Scientist: The target is bacterial RNA polymerase sigma-70 factor, possibly just one domain of it.

Target sequence: MGDKKSNNIHKSLRDGGTPFFEELYSDHFEKLCVYLLNFTSDKHVINDVVQDSFLYLWTHRKKILITDSIKSYLYRMAYNKLMDFFRKNTKRKDVLLSYHKTILDEVIQNENDVKEERLKKLDKCIELLPKKCKDVFYNKKIKGLKSKEVAINLNISIKTVEAHITKAYILIRRCLKQEKESIL

Starting binder: DDDDDEKKKIIEDMLFTAGGLQQDLIDLIEEYPDDEEIVEEAQDIISALGEIQEKLEDMLEEIEQ

The predicted pose of the binder on its target:
């Protein structure tokens, strides 16, 4: 039963200002990044999709109807934008995204450094993974191998491959949350 | 083909749902990390969802060809 919380979030999104949106961004940024890592390892694409998702939410905040939860809404929007990127070569649209990014930087604060810091954060967090987790993550998410192939390459069970991916996601979430908190 | 576009959207919605459920199961593991039964069962479900996602991705690839 989340209809009352959904109505409160919808009303706050419509009427809330920059401080509410900054809190929303802080609450969901790391989980959205890890969610997108499920589908791609391209950190630049992840950053662009995350930025575009929050920009869309801010720009349309007074017209958006959220019936379930802000998390579900963000995940659906980010996934759809990622799939649009895969269907279309969005690199040729970087100029348009750059304009919208400027608006988001004003809302989130930390204007010109935000993109570089997010890219550094995600890349740093992946590099900090323990060796076994990093090896599995590299084979599965960067090389694009299926879990059975990763298991063969690393001489471990499929169940162990999946456990390492889960651990990697947890560690990346924690790392991203700590990096955000240390950057004030 | 319009029919292929509709099939892709249906499969993509399933991938979205599976990915979201995996993340909810990871949330469950983080909330109860010392409950070995919950962690083991959640991980088993995450693994099964991973296999389902791989099959759905194969279906998308076949349609795109």
């Amino acid at each position: 039963m989340g209809d009352k919380k959904s109505n409160n979030i919808h009303k706050s999104l419509r009427d809330g200002g920059t401080p509410f949106f900054e809190e929303l961004y802080s609450d969901h940024f790391e989980k959205l990044c890890v969610y997108l890592l499920n589908f791609t390892s391209d950190k630049h694409v992840i950053n662009d999709v995350v930025q575009d998702s929050f920009l869309y939410l801010w720009t349309h905040r007074k017209k958006i109807l959220i019936t379930d939860s802000i998390k579900s809404y963000l995940y659906r929007m980010a996934y759809n934008k990622l799939m649009d990127f895969f269907r279309k070569n969005t690199k040729r649209k970087d100029v348009l995204l750059s304009y919208h990014k400027t608006i988001l930087d004003e809302v989130i604060q930390n204007e010109n450094d935000v993109k570089e810091e997010r890219l550094k954060k995600l890349d740093k967090c992946i590099e900090l993974l323990p060796k076994k987790c990093k090896d599995v993550f590299y084979n599965k998410k960067i090389k694009g191998l299926k879990s059975k192939e990763v298991a063969i390459n690393l001489n471990i069970s499929i169940k162990t491959v999946e456990a390492h991916i889960t651990k990697a996601y947890i560690l990346i979430r924690r790392c991203l949350k700590q990096e955000k908190e240390s950057i004030l | 083909d319009d029919d292929d576009d509709e099939k892709k959207k249906i499969i993509e919605d399933m991938l979205f749902t599976a990915g979201g459920l995996q993340q909810d199961l990871i949330d469950l593991i983080e909330e109860y990390p010392d409950d070995e039964e919950i962690v083991e069962e959640a991980q088993d479900i995450i693994s099964a969802l991973g296999e389902i996602q791989e099959k759905l991705e194969d279906m998308l690839e076949e349609i795109e060809q």

All structures and binding effects here are predicted from modelled interfaces, not measured.

The first round puts arginine in place of the binder's Glu12, which has a salt bridge to target Arg87 and a backbone hydrogen bond with Tyr79. Would you expect that to help?

Colleague: No, it should hinder engagement, and the starting design remains the current lead. No reliable bound arrangement emerges, plausibly because the new positive charge repels Arg87.

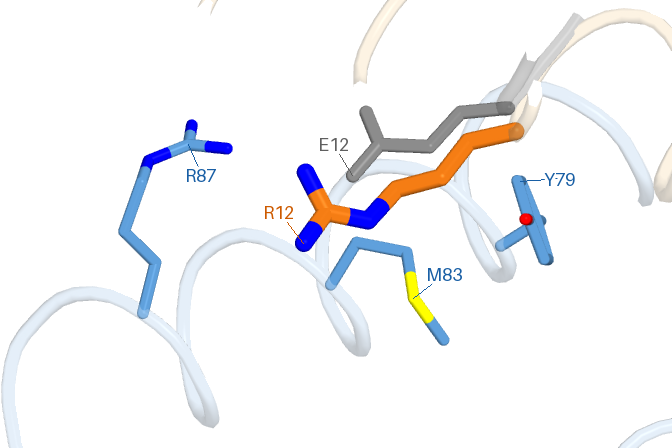
Arginine (orange) in place of Glu12 (gray), with target Tyr79, Met83 and Arg87 in blue. Here and below, any dashes link polar atoms that lie close in one sampled model; the text counts only contacts that most of the models share.

Scientist: Binder Ile26 rests against target Tyr169 and Ile170. With tryptophan there, which way would binding move?

Colleague: Downward, most likely, so isoleucine stays. The binder's placement becomes uncertain; the large ring system may not fit this hydrophobic patch.

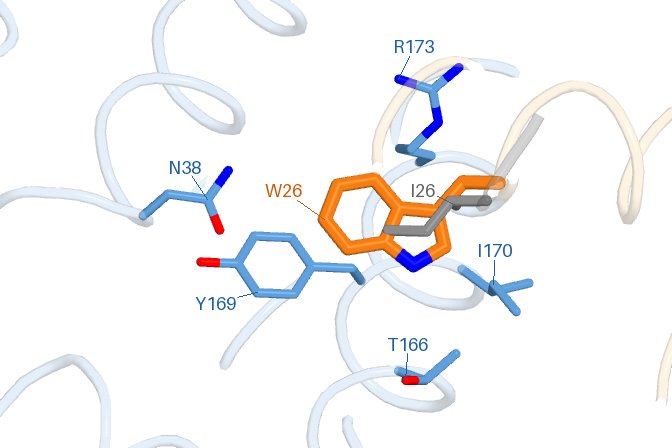
Tryptophan in place of Ile26, near target Tyr169 and Ile170.

Scientist: Take lysine in place of Glu12 and arginine in place of Glu54. On the binder's second helix, Glu54 pairs with target Lys140, touches Lys146 and hydrogen-bonds to Ser147, though it lies near the like-charged Glu162. Does binding drop?

Colleague: Yes, predicted binding drops sharply, and neither is kept. There's no trustworthy model of the complex, but both reversals probably set positive charges against basic target residues.

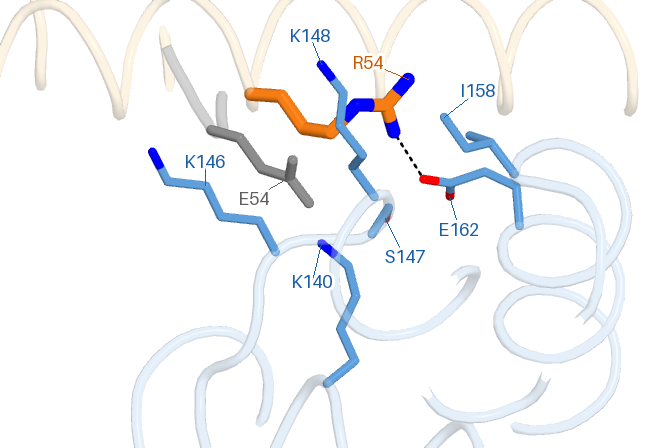
Arginine in place of Glu54, near target Lys140, Lys146, Ser147 and Glu162.

Scientist: Is asparagine in place of Gln43, with valine in place of Ile63, favourable? Gln43 hydrogen-bonds to the target's Thr166 and Glu162 backbone and touches Ala163; Ile63 has no steady contact.

Colleague: No, the prediction is unfavourable, so both are dropped. The binding geometry is unresolved. A shorter amide may not reach those partners, though the valine could also contribute.

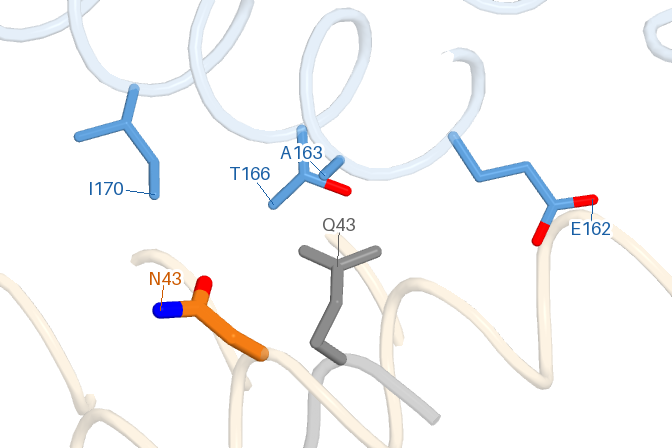
Asparagine in place of Gln43, near target Glu162, Ala163 and Thr166.

Scientist: Gln23, on the binder's first helix, lies against target Tyr35 and hydrogen-bonds to Arg173. Would phenylalanine in its place help?

Colleague: Yes, it should help, and this becomes the current lead. Phe23 gives up the hydrogen bond but nestles among target Val34, Tyr35, Asn38 and Tyr169. Filling that largely hydrophobic, aromatic site seems to be worth more.

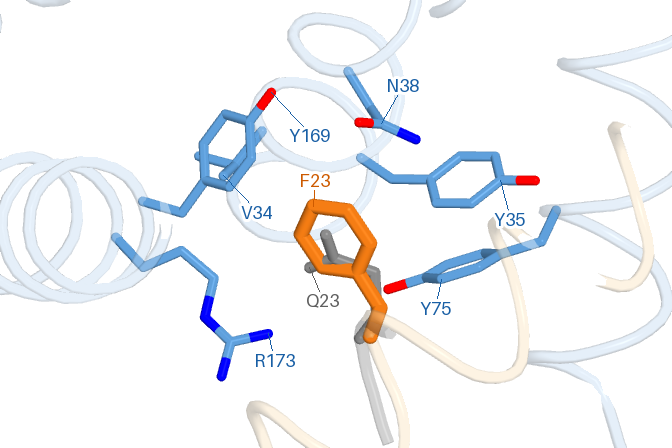
Phenylalanine in place of Gln23, among target Val34, Tyr35, Asn38 and Tyr169.

Scientist: Suppose the current lead acquires methionine in place of that Phe23 and glutamate in place of Asp27, which forms salt bridges with target Lys71 and Arg173. Where does binding go?

Colleague: Probably down, so we keep Phe23 and Asp27. Methionine loses touch with Asn38, glutamate trades Arg173 for target Lys31, and binder Glu30 loses its salt bridge to target Arg174. Poorer filling, rearranged charge pairs or both could be responsible.

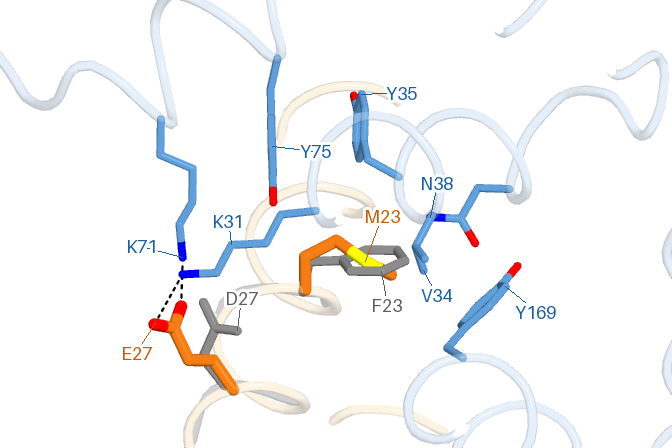
Methionine in place of Phe23 and glutamate in place of Asp27, near target Lys31, Tyr35, Asn38 and Lys71.

Scientist: Judge valine in place of Ile26, the residue against target Tyr169 and Ile170. Does binding fall?

Colleague: Yes, it's predicted to fall, and the current lead stands. Valine keeps Ile170 but loses Tyr169, and binder Ile29 newly touching Ile170 apparently doesn't compensate. Given the tryptophan result, this site seems to need a close fit.

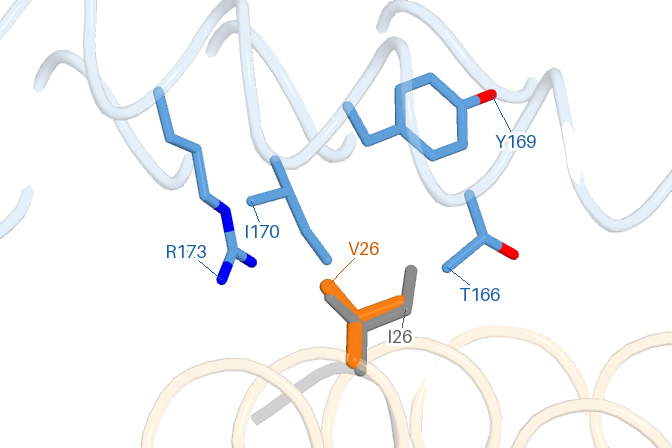
Valine in place of Ile26, near target Tyr169 and Ile170.

Scientist: Could you say whether glutamine in place of Glu30, with asparagine in place of Glu51, is favourable? Glu30 touches target Ile170 and pairs with Arg173 and Arg174; Glu51 has no lasting partner.

Colleague: It's modelled as unfavourable, so neither stays. Gln30 still touches Ile170 and hydrogen-bonds to Arg173, but the salt bridges are gone, and Asn51 finds no partner either. Lost attraction to the arginines is the likeliest cause, though both substitutions remove negative charge.

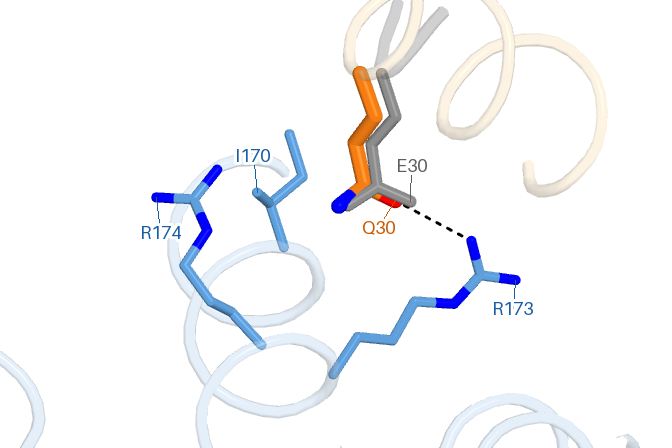
Glutamine in place of Glu30, near target Ile170, Arg173 and Arg174.

Scientist: Would leucine in place of both Phe23 and Ile26 help? Together those residues cover target Val34, Tyr35, Asn38, Tyr169 and Ile170.

Colleague: No, it should hinder engagement severely, and the pair is discarded. The binder can't be placed with confidence. Leucine is hydrophobic too, so shape probably matters, but I can't apportion the loss between positions.

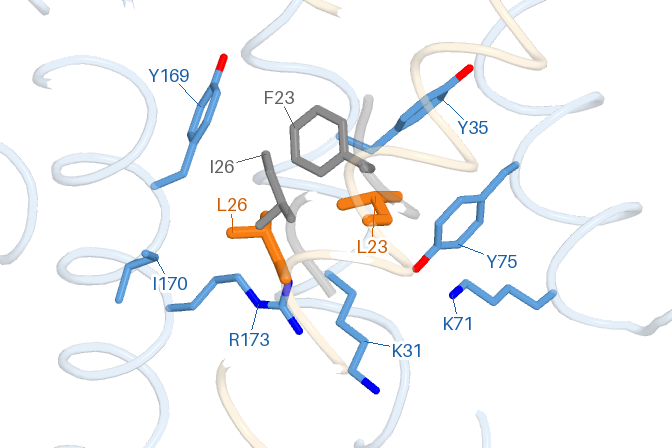
Leucine in place of Phe23 and Ile26, near target Tyr35, Tyr169 and Ile170.

Scientist: Imagine leucine in place of Glu12 and phenylalanine in place of Asp27. In the current lead, Glu12 contacts target Tyr79, Met83 and Arg87, while Asp27 pairs with Lys71 and Arg173. Which way does binding move?

Colleague: Steeply downward, most likely, so both acids remain. No dependable arrangement appears. Hydrophobic side chains can't form salt bridges, and presumably leave those basic residues poorly partnered.

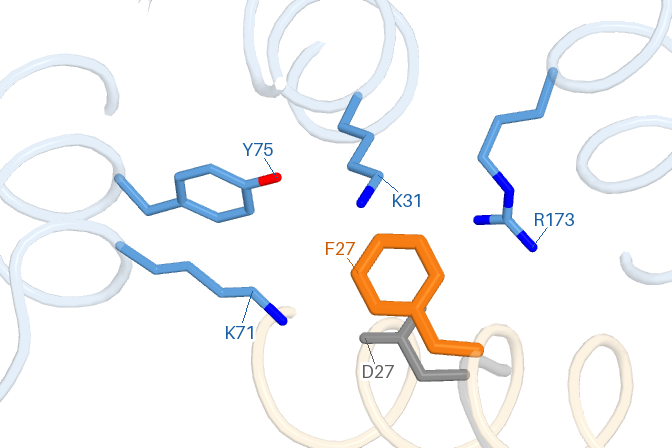
Phenylalanine in place of Asp27, near target Lys31, Lys71 and Arg173.

Scientist: Now consider phenylalanine in place of the same Glu12, plus asparagine in place of Asp58, which pairs with target Lys146. Does binding drop?

Colleague: Yes, the predicted drop is large, and the current lead is unchanged. Phe12 keeps Met83 and the backbone hydrogen bond with Tyr79, but loses Arg87. Asn58 only hydrogen-bonds to Lys146, which now pairs with binder Glu61, and binder Asp13 loses its salt bridge to target Arg76. Weakened charge pairing is a reasonable explanation.

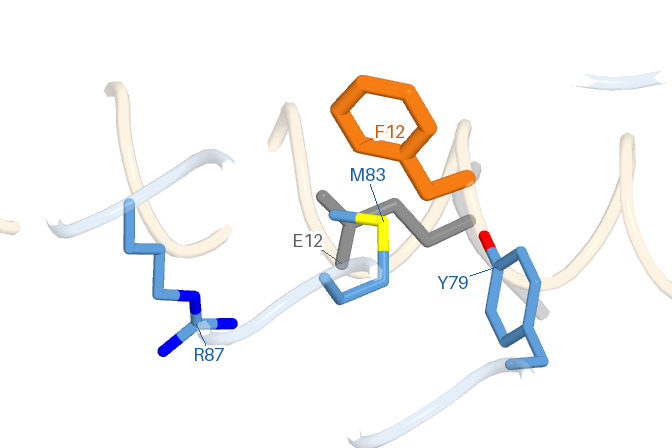
Phenylalanine in place of Glu12, near target Tyr79, Met83 and Arg87.

Scientist: Is asparagine in place of Leu15, with tryptophan in place of Phe16, favourable? Leu15 just grazes target Phe39 and Tyr79; Phe16 sits against Tyr75, Arg76 and Tyr79.

Colleague: No, it's predicted to be unfavourable, so neither carries forward. Trp16 keeps those neighbours and adds Tyr35, while Asn15 grazes the same residues as before. The contacts don't explain the loss, though asparagine generally supports a helix less well than leucine.

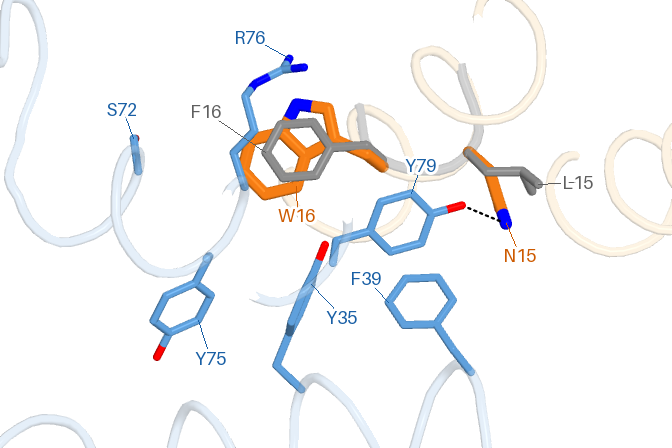
Tryptophan in place of Phe16 and asparagine in place of Leu15, near target Tyr35, Phe39, Tyr75 and Tyr79.

Scientist: Would you expect glutamate in place of Asp13 and tyrosine in place of Gly20 to help? Asp13 pairs with target Arg76, and Gly20 only brushes Tyr35.

Colleague: Yes, they should help, and both join the current lead. Glu13 preserves the salt bridge, while Tyr20 lies against target Lys71, Ser72 and Tyr75. The ring probably fills space glycine left empty, though the glutamate may share the credit.

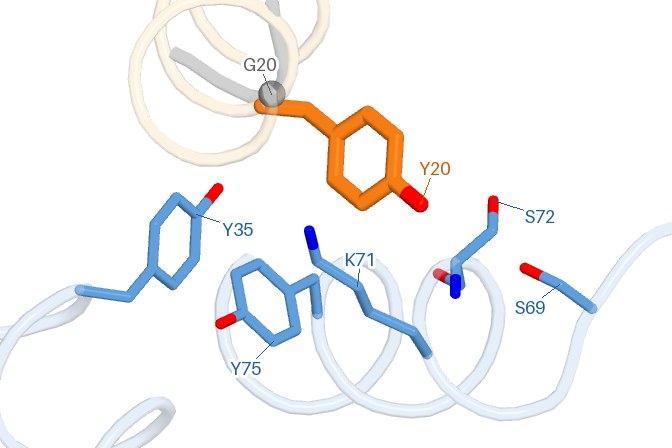
Tyrosine in place of Gly20, near target Lys71, Ser72 and Tyr75.

Scientist: Say it acquires glutamate in place of Pro33, a loop residue with no steady target contact, and alanine in place of Gly50, which hardly reaches target Glu162. Where does binding go?

Colleague: Upward, most likely, making this the current lead. Glu33 forms a salt bridge with target Arg174, Ala50 settles against Glu162, and binder Gln53 gains a hydrogen bond to target Asn38. Added charge pairing, closer packing and alanine's preference for helices could each contribute.

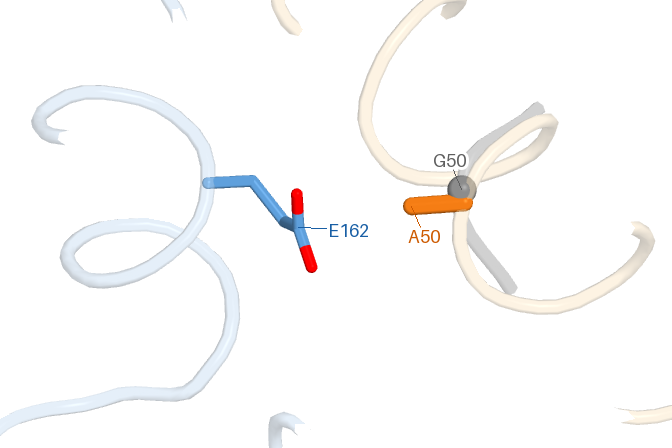
Alanine in place of Gly50, beside target Glu162.

Scientist: Judge alanine in place of Ser47, which also touches target Glu162. Does binding drop?

Colleague: No, predicted binding holds about steady, and serine is retained. Alanine makes the same contact, suggesting the hydroxyl adds little.

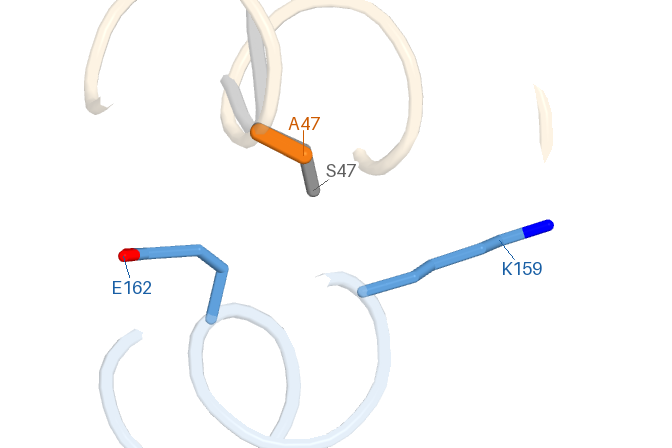
Alanine in place of Ser47, near target Lys159 and Glu162.

Scientist: Which design comes out best overall?

Colleague: The one carrying Glu13, Tyr20, Phe23, Glu33 and Ala50. It's predicted to bind far better than the starting design, with a confidently modelled interface.

Final binder: DDDDDEKKKIIEEMLFTAGYLQFDLIDLIEEYEDDEEIVEEAQDIISALAEIQEKLEDMLEEIEQ

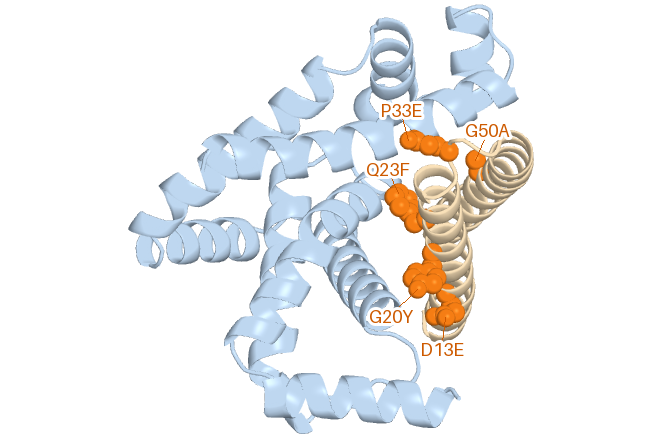
The final complex, with the target pale blue, the binder pale orange and side chains that differ from the start as orange spheres.

Scientist: So what does this target want from a binder?

Colleague: The predictions favor well-fitted hydrophobic side chains surrounded by acids. On the binder's first helix, Phe16, Tyr20, Phe23 and Ile26 cover a tyrosine-rich target surface. Phe23 has the clearest individual support, and isoleucine does better at 26 than valine or tryptophan.

Around them, acids at binder positions 12, 13, 24, 27, 30 and 33 meet target Arg87, Arg76, Lys71, Arg173 and Arg174. On the second helix, Asp44, Glu54 and Asp58 pair with target Lys159, Lys140 and Lys146, Gln43 supplies hydrogen bonds, and small residues at 47 and 50 fit against target Glu162.

The predictions argue against reversing or neutralizing interface acids, shortening Gln43, or treating hydrophobic residues as interchangeable, though much of that evidence comes from paired substitutions.